# Fitting a nanobody to a Bundooravirus histone-like protein

The target is a histone-like protein from Bundooravirus, possibly just one domain of it. The site is a stretch of β-strands with a helix alongside, and the binder is a 112-residue nanobody.

Target sequence: MAKYITRQITQTKVEAHIVKMNEDGTMIAEPIEPIVLEGNVSADKAQQKLNQLRKGDSPATVSKVEPTTDYYRMETTKFAELGEKIEAPEKTEQAV

Starting nanobody: EVQLVESGGGLVQAGGSLRLSCVASGITVEEALMAWYRQPPGNERDWVATIFYSFEKLADSVKGRFTVSRDNAKNTLYLQMNSLEPEDTATYYCWDAQNNIWGQGTLVTVSS

Backbone model:
């Protein structure tokens, strides 16, 4: 009989903008395509990573980080596969 | 409706310091693209500083002497001005770039 475990996968969606000064002295903040980082990433760490990824492009400033955690039921013999996504377990059950 | 109110200007001797405040309503300073400009007597407005989340940039003429910051709880933007020079004499304005709203301005006079 297959054995299963619950695995947590946390990702952080990072929203950012490029600050531009126009020739007339006005300024705008243009959004870029959001990126997704593994784990729960703070705004400071997200900014560091974004700077690395955009080396050679216009610098972008992090405006929002949104961590999410999803739960998967994984069969223990199929490592490297995430399996079925499930509802978040209740907190009281996890605190045991 | 967006409103910006500057304060903290006054007469100061060269080498002195002032901190200007810009209290905002109708916007959230934490999320806004905000700037300080100044208009010397008889001249056009010049850009001084910009702040947007962790982005901060100062004009070359004030680097090392001025800093820009904000207090999100008070919805207030600040300009700390140190080592003031007579050439810093101007009316200082805060600006909300996205709505193109200016404050009334606060006068800074630096005497030699």
């Amino acid at each position: 009989m297959a054995k299963y475990i619950t695995r947590q996968i946390t990702q952080t969606k990072v929203e950012a903008h490029i600050v531009k000064m126009n020739e007339d002295g006005t300024m705008i903040a243009e959004p870029i395509e959001p990126i997704v980082l593994e784990g729960n990433v703070s705004a400071d760490k997200a900014q560091q990573k974004l700077n690395q990824l955009r080396k050679g492009d216009s610098p972008a400033t992090v405006s929002k980080v949104e961590p999410t955690t999803d739960y998967y039921r994984m069969e223990t013999t199929k490592f490297a596969e995430l399996g079925e996504k499930i509802e978040a377990p209740e907190k009281t059950e996890q605190a045991v | 409706e967006v409103q910006l109110v500057e304060s903290g200007g006054g007469l100061v001797q060269a080498g002195g310091s002032l901190r200007l405040s810009c209290v905002a309503s109708g916007i959230t300073v934490e999320e806004a693209l905000m700037a300080w400009y100044r208009q010397p007597p008889g001249n056009e407005r010049d850009w001084v500083a910009t702040i947007f989340y962790s982005f901060e940039k100062l004009a070359d003429s004030v680097k090392g002497r001025f800093t820009v910051s904000r207090d999100n709880a008070k919805n207030t933007l600040y300009l700390q001005m140190n080592s003031l020079e007579p050439e810093d004499t101007a009316t200082y304005y805060c600006w909300d770039a996205q709505n193109n709203i200016w404050g009334q301005g606060t006068l800074v006079t630096v005497s030699s």

Residues are numbered sequentially along each chain, not by an antibody scheme. All structures and binding effects are computed, not measured, and may be mistaken. Each design is built on, and compared with, the best so far, which we call the baseline.

## 1. L33R

The binder's Leu33, in CDR1, rests on target Val19, Met27 and Ile28. In the L33R variant, the predicted hold on the target is weaker, so the baseline stands. No reliable pose emerges, probably because a charged side chain suits this greasy patch poorly.

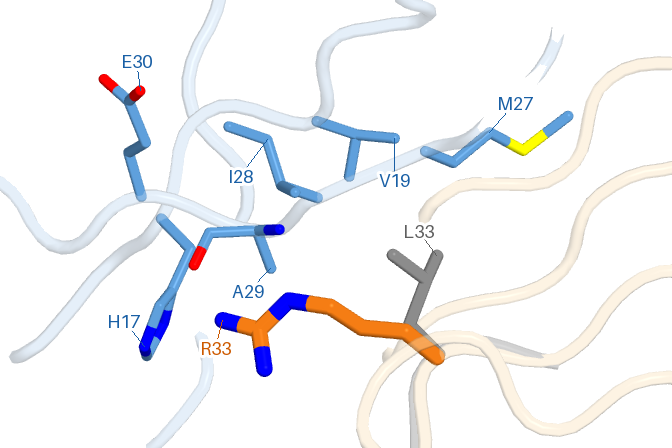
L33R, overlaid on the earlier pose near target Val19, Met27 and Ile28, with the old side chain gray, the new one orange and the target's residues blue. Here and below, any dashes link polar atoms that lie close in one sampled model; the discussion ignores those that don't recur across predictions.

## 2. F55S

Phe55, in the binder's CDR2, lies against target Val19 and Thr61. Once F55S is introduced, the nanobody becomes a weaker predicted binder and cannot be placed with confidence. Serine is presumably too small and polar to cover Val19. We keep phenylalanine.

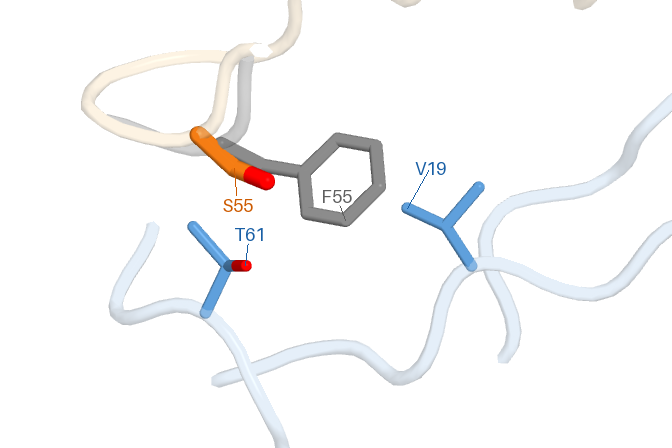
F55S beside target Val19 and Thr61.

## 3. E56Q and K57R

Here we examine E56Q and K57R, at two CDR2 positions with no lasting target contact. Predicted binding is essentially unaffected. The new side chains also stay off the target, which likely explains the indifference. Neither swap is kept.

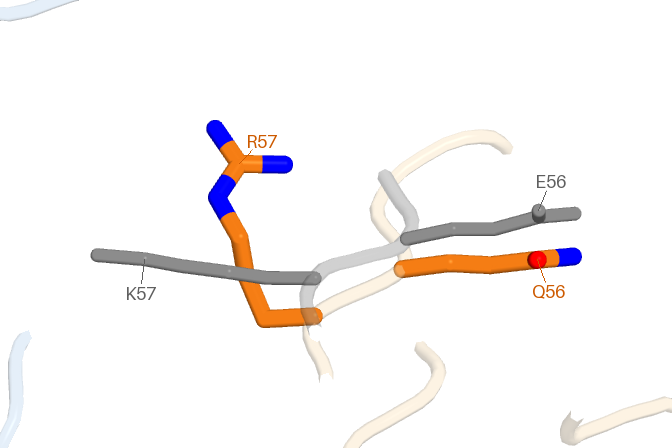
E56Q and K57R, with no target residue close enough to draw.

## 4. Y53F and S54Y

In CDR2, Tyr53 touches target Ser63, while Ser54 only grazes Gln47 and Thr61. With Y53F and S54Y, the modelled hold is stronger, and this becomes the baseline.

Phe53 spreads across target Thr61, Val62 and Ser63. Tyr54 reaches Val62 and the helix residues Ala43, Asp44 and Gln47, hydrogen-bonding to both the side chain and backbone of Asp44. The binder's backbone at 52, 54 and 55 also bonds to Thr61. Tyrosine's reach and polar tip plausibly tie strand and helix together, though the two swaps share the credit.

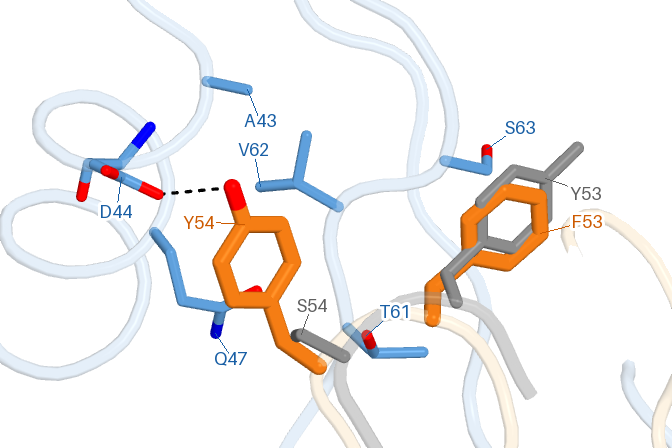
Y53F and S54Y among target Ala43, Asp44, Gln47 and Thr61 to Ser63.

## 5. L33F and F53I

The binder's Leu33 covers the target's Val19–Met27 patch, and Phe53 covers Thr61 to Ser63. Once L33F and F53I are introduced, the nanobody is predicted to bind far more weakly, with no dependable pose. A ring may crowd position 33, or branched isoleucine may fit badly at 53. Both are dropped.

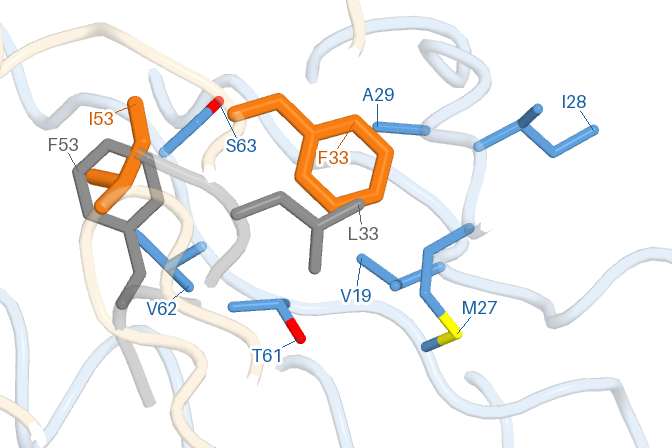
L33F and F53I near target Val19, Met27, Ile28 and Thr61 to Ser63.

## 6. A97S

Next is A97S in CDR3, where alanine just brushes target Met27. Computed binding is about the same. The new serine hydrogen-bonds to Met27's backbone, while the binder's Phe52 loses contact with target Val19, so gain and loss may cancel. The baseline stays.

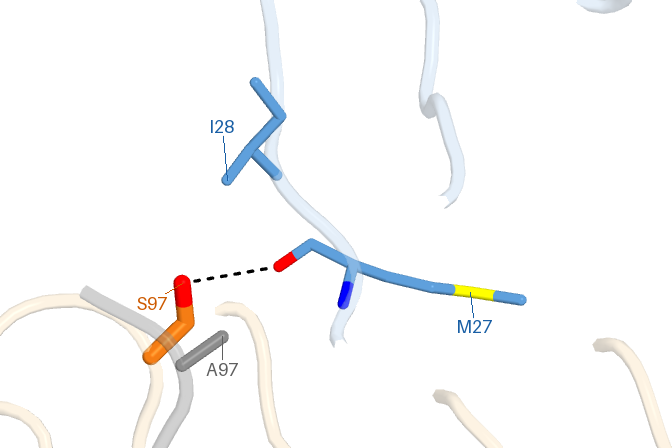
A97S beside target Met27 and Ile28.

## 7. F55D

The binder's Phe55 contacts target Val19 and Thr61, and now bonds to Thr61 through its backbone. In the F55D variant, the predicted hold is much weaker and the pose uncertain, so we discard it. Like serine, aspartate removes nonpolar cover, and it probably pays extra for burying a charge.

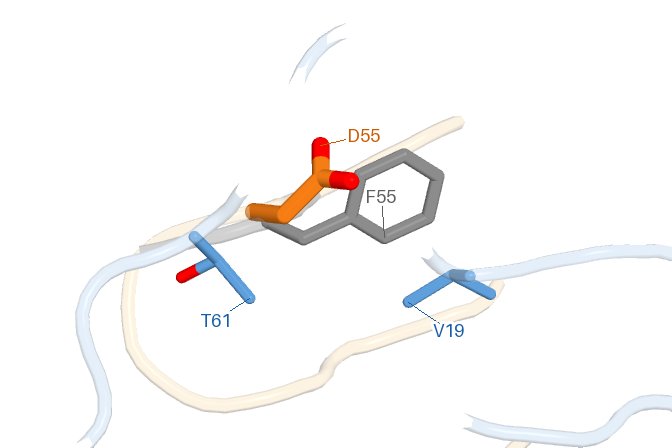
F55D, overlaid on the earlier pose by target Val19 and Thr61.

## 8. F53P

The binder's Phe53 lies along target Thr61 to Ser63. Once F53P is introduced, the nanobody becomes a far weaker binder in the prediction, without a convincing placement. Proline removes the aromatic face and may distort the loop whose backbone meets Thr61. Phenylalanine stays.

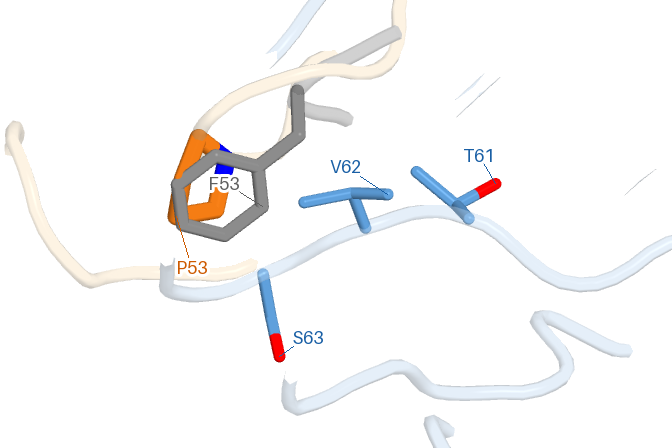
F53P against target Thr61, Val62 and Ser63.

## 9. L33Y and W95Y

This design pairs L33Y with W95Y. Leu33 meets target Val19, Met27 and Ile28, and CDR3's Trp95 meets Thr26 and Met27. Predicted binding is diminished, and neither swap is kept. Tyr33 retains only Met27, and Tyr95 has no stable contact. Tyrosine may be too bulky at 33 and too small at 95.

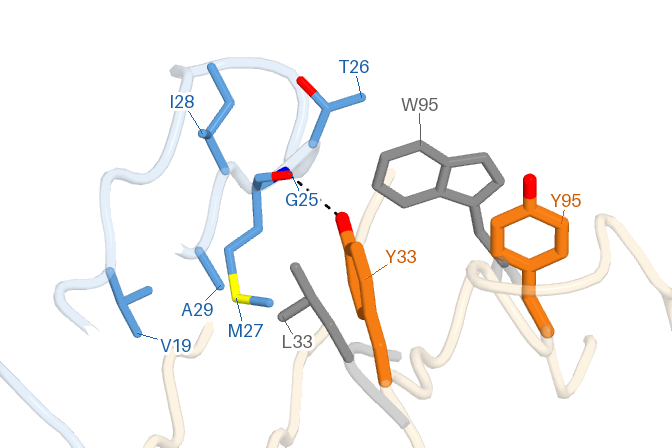
L33Y and W95Y around target Val19 and Gly25 to Ala29.

## 10. Y54M and F55V

The binder's Tyr54 anchors on the target helix, and Phe55 covers Val19 and Thr61. In the Y54M, F55V variant, the modelled hold is far weaker, and no trustworthy pose is found. Methionine lacks the hydroxyl that can engage Asp44, and valine has little reach, so either could be responsible. The baseline stands.

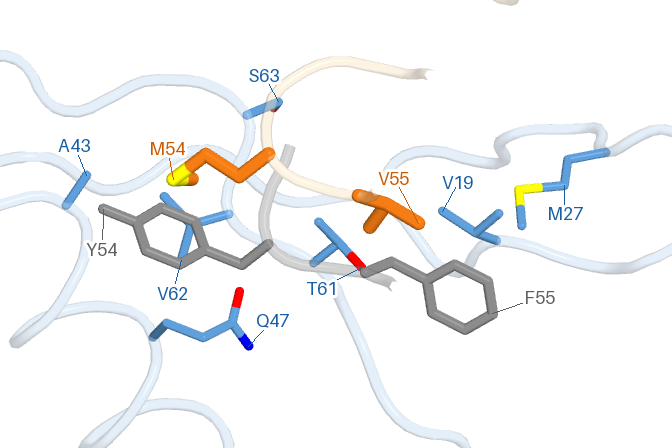
Y54M and F55V near target Val19, Ala43, Gln47, Thr61 and Val62.

## 11. F52Y

Phe52, in CDR2, sits against target His17, Val19, Ala29 and Thr61, with a backbone bond to Thr61. Once F52Y is introduced, the nanobody becomes a tighter predicted binder and the new baseline. Tyrosine keeps the same partners, and the binder's framework Tyr37 actually loses its bond to target Gly25. The contacts do not explain this gain.

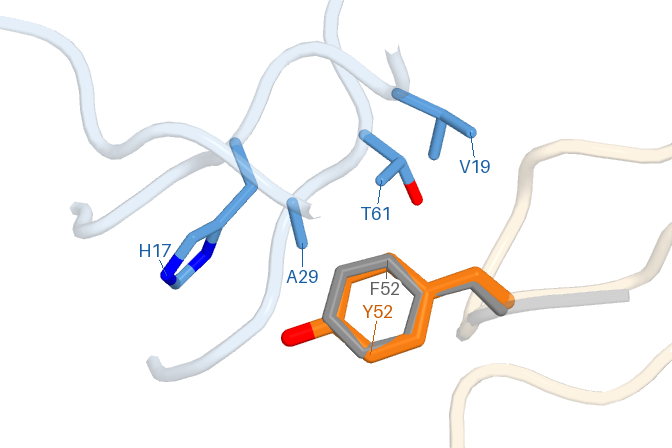
F52Y among target His17, Val19, Ala29 and Thr61.

## 12. A97S and Q98K

Here A97S is combined with Q98K, both in CDR3. Ala97 skims target Met27, and Gln98 has no regular partner. Predicted binding is enhanced, and both swaps join the baseline.

Ser97 again bonds to Met27's backbone, while Lys98 stays free. The binder's Leu33 adds target Ala29, and Tyr37 settles against Gly25, recovering its backbone bond. Since A97S alone was neutral earlier, the gain may depend on Lys98 or on having Tyr52 in place.

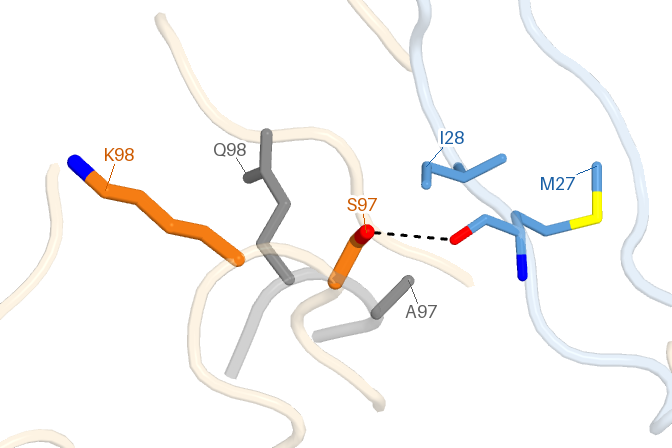
A97S and Q98K near target Met27 and Ile28.

## 13. F53H and W95Y

The binder's Phe53 covers target Thr61 to Ser63, and Trp95 covers Thr26 and Met27. With F53H and W95Y, the computed hold is weaker, so we keep the baseline. His53 preserves its partners, but Tyr95 again disengages. Leu33 also loses target Val19 and Ala29, and Tyr37 no longer rests on Gly25. That pattern points toward the missing tryptophan, without clearing histidine.

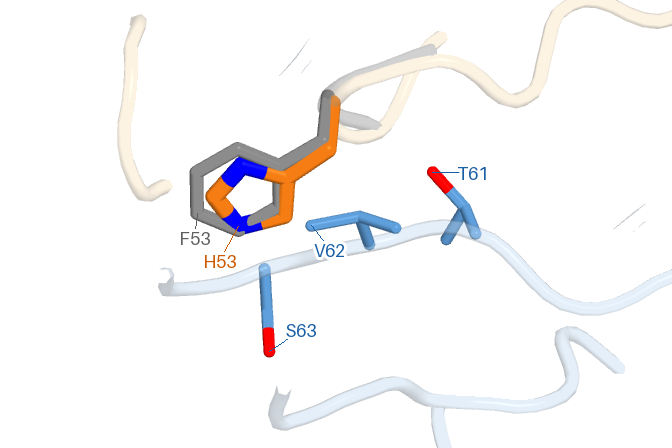
F53H beside target Thr61, Val62 and Ser63.

## 14. L33F and Y54N

The binder's Leu33 now spans target Val19 and Met27 to Ala29, while Tyr54 engages the helix. Once L33F and Y54N are introduced, predicted binding falls steeply, leaving the pose unresolved. Phenylalanine may overfill its space, and asparagine is probably too short to replace tyrosine. Neither is kept.

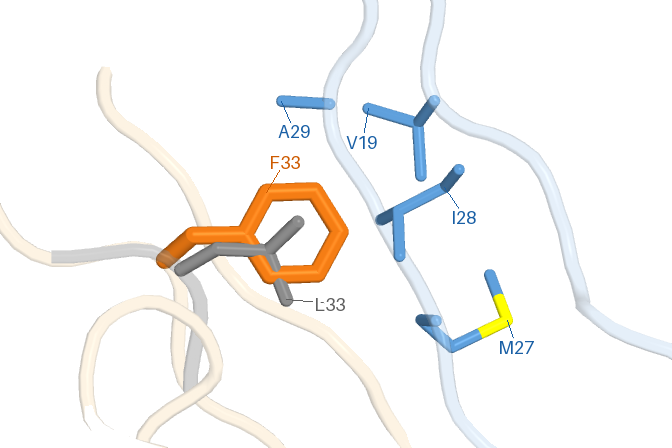
L33F beside target Val19, Met27, Ile28 and Ala29.

## 15. Y52F and F53I

Now we examine Y52F with F53I, where the binder's two rings cover target His17, Val19, Ala29 and Thr61 to Ser63. Modelled binding is greatly diminished, and both are dropped. Phe52 keeps its packing but loses the backbone bond to Thr61, Ile53 holds only Ser63, and Tyr54 lets go of Asp44. Because Phe52 supported those bonds in design 4, isoleucine seems the likelier disruptor.

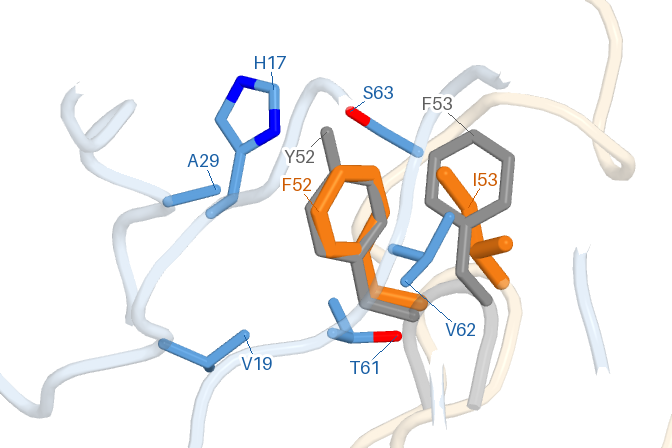
Y52F and F53I near target His17, Val19, Ala29 and Thr61 to Ser63.

## 16. L33F and Y52Q

The binder's Leu33 and Tyr52 both touch target Val19 and Ala29. In the L33F, Y52Q variant, the predicted hold is much weaker, with no credible pose. Adding bulk at 33 and removing the ring at 52 could each spoil this shared patch. The baseline stays.

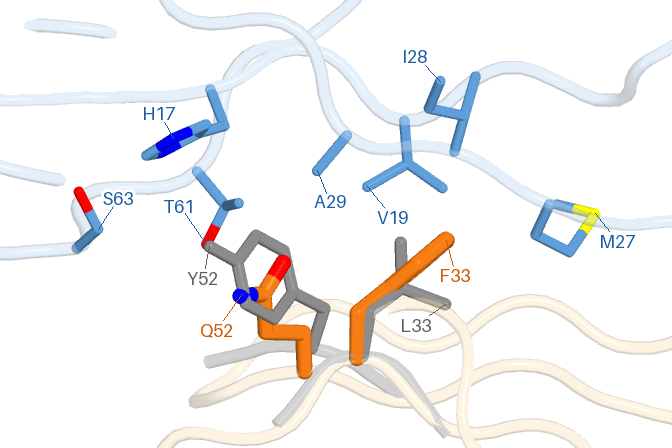
L33F and Y52Q, overlaid on the earlier pose around target His17, Val19, Met27 and Ala29.

## 17. T50F and Y54Q

In CDR2, Thr50 touches target Met27, and Tyr54 bonds to Asp44. Once T50F and Y54Q are introduced, the nanobody becomes a far weaker predicted binder, and we discard both.

Phe50 adds target Val19, but Gln54 only skims Asp44, Gln47 and Thr61. The binder's Tyr52 gains a bond to His17 while leaving Thr61, and Phe53 loses Val62. Losing the helix anchor is a plausible cause, though Phe50 may also displace the loop.

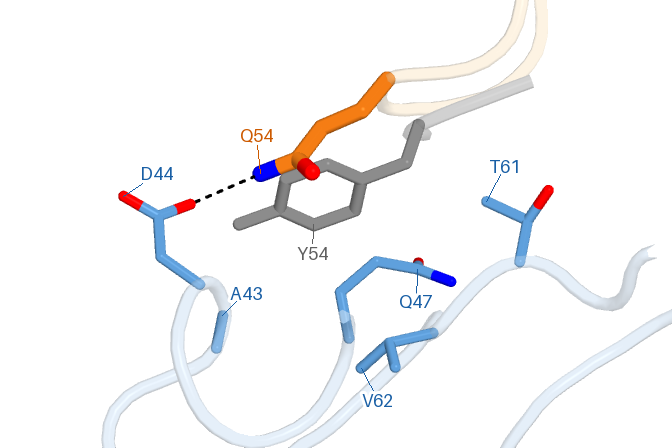
Y54Q near target Ala43, Asp44, Gln47, Thr61 and Val62.

## 18. Y52T

Here Y52T is examined alone, replacing the binder's ring against target His17, Val19, Ala29 and Thr61. Predicted binding is sharply diminished, and the nanobody cannot be reliably positioned. Threonine offers a hydroxyl but cannot span those residues, suggesting that the ring matters. Tyrosine stays.

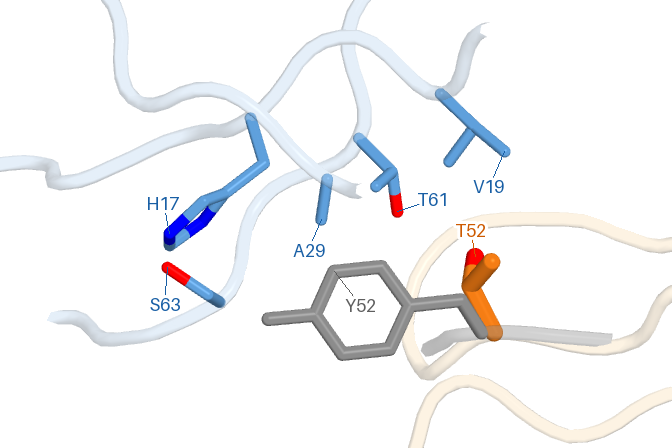
Y52T, overlaid on the earlier pose among target His17, Val19, Ala29 and Thr61.

## 19. Y52R and S97H

The binder's Tyr52 covers the target strands around Val19, and Ser97 bonds to Met27's backbone. In the Y52R, S97H variant, the computed hold is far weaker and the pose undetermined. Arginine brings charge to a largely nonpolar surface, and histidine may not fit serine's space. Neither is kept.

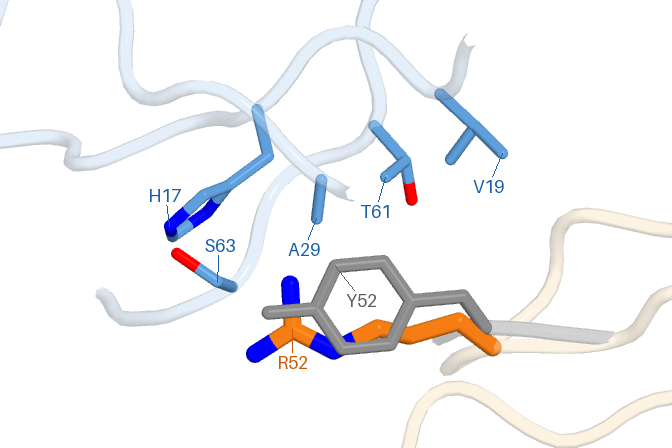
Y52R, overlaid on the earlier pose by target His17, Val19, Ala29 and Thr61.

## What this target wants

The best overall is design 12, carrying F52Y, Y53F, S54Y, A97S and Q98K. It is predicted to bind far better than the start, with moderate confidence in its modelled interface.

Final nanobody: EVQLVESGGGLVQAGGSLRLSCVASGITVEEALMAWYRQPPGNERDWVATIYFYFEKLADSVKGRFTVSRDNAKNTLYLQMNSLEPEDTATYYCWDSKNNIWGQGTLVTVSS

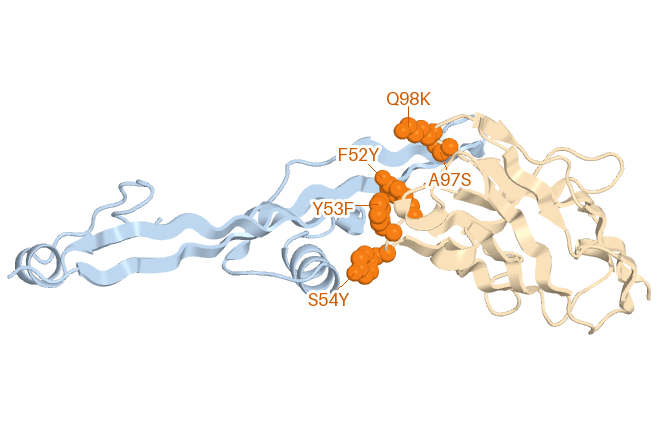
The final complex, with the target pale blue, the binder pale orange and the side chains that differ from the start as orange spheres.

The predictions favor four consecutive aromatics in CDR2. Tyr52 covers target His17, Val19 and Ala29, Phe53 follows Thr61 to Ser63, Tyr54 reaches the helix and bonds to Asp44, and Phe55 covers Val19 and Thr61. The loop's backbone bonds to Thr61 as well.

Around target Met27, they favor leucine at binder position 33 and tryptophan at 95, with Trp47 and Thr50 also in contact and Tyr37 bonding to Gly25. A small serine at 97 can bond to Met27's backbone, though its predicted benefit appears only alongside Tyr52 and Lys98. Positions 56 and 57 tolerate the mild swaps tried.

The predictions argue against charge at 33 or 55, proline at 53, and small polar residues at 52 or 55. Evidence from paired swaps also discourages rings at 33, isoleucine at 53, tyrosine at 95 and giving up the tyrosine at 54.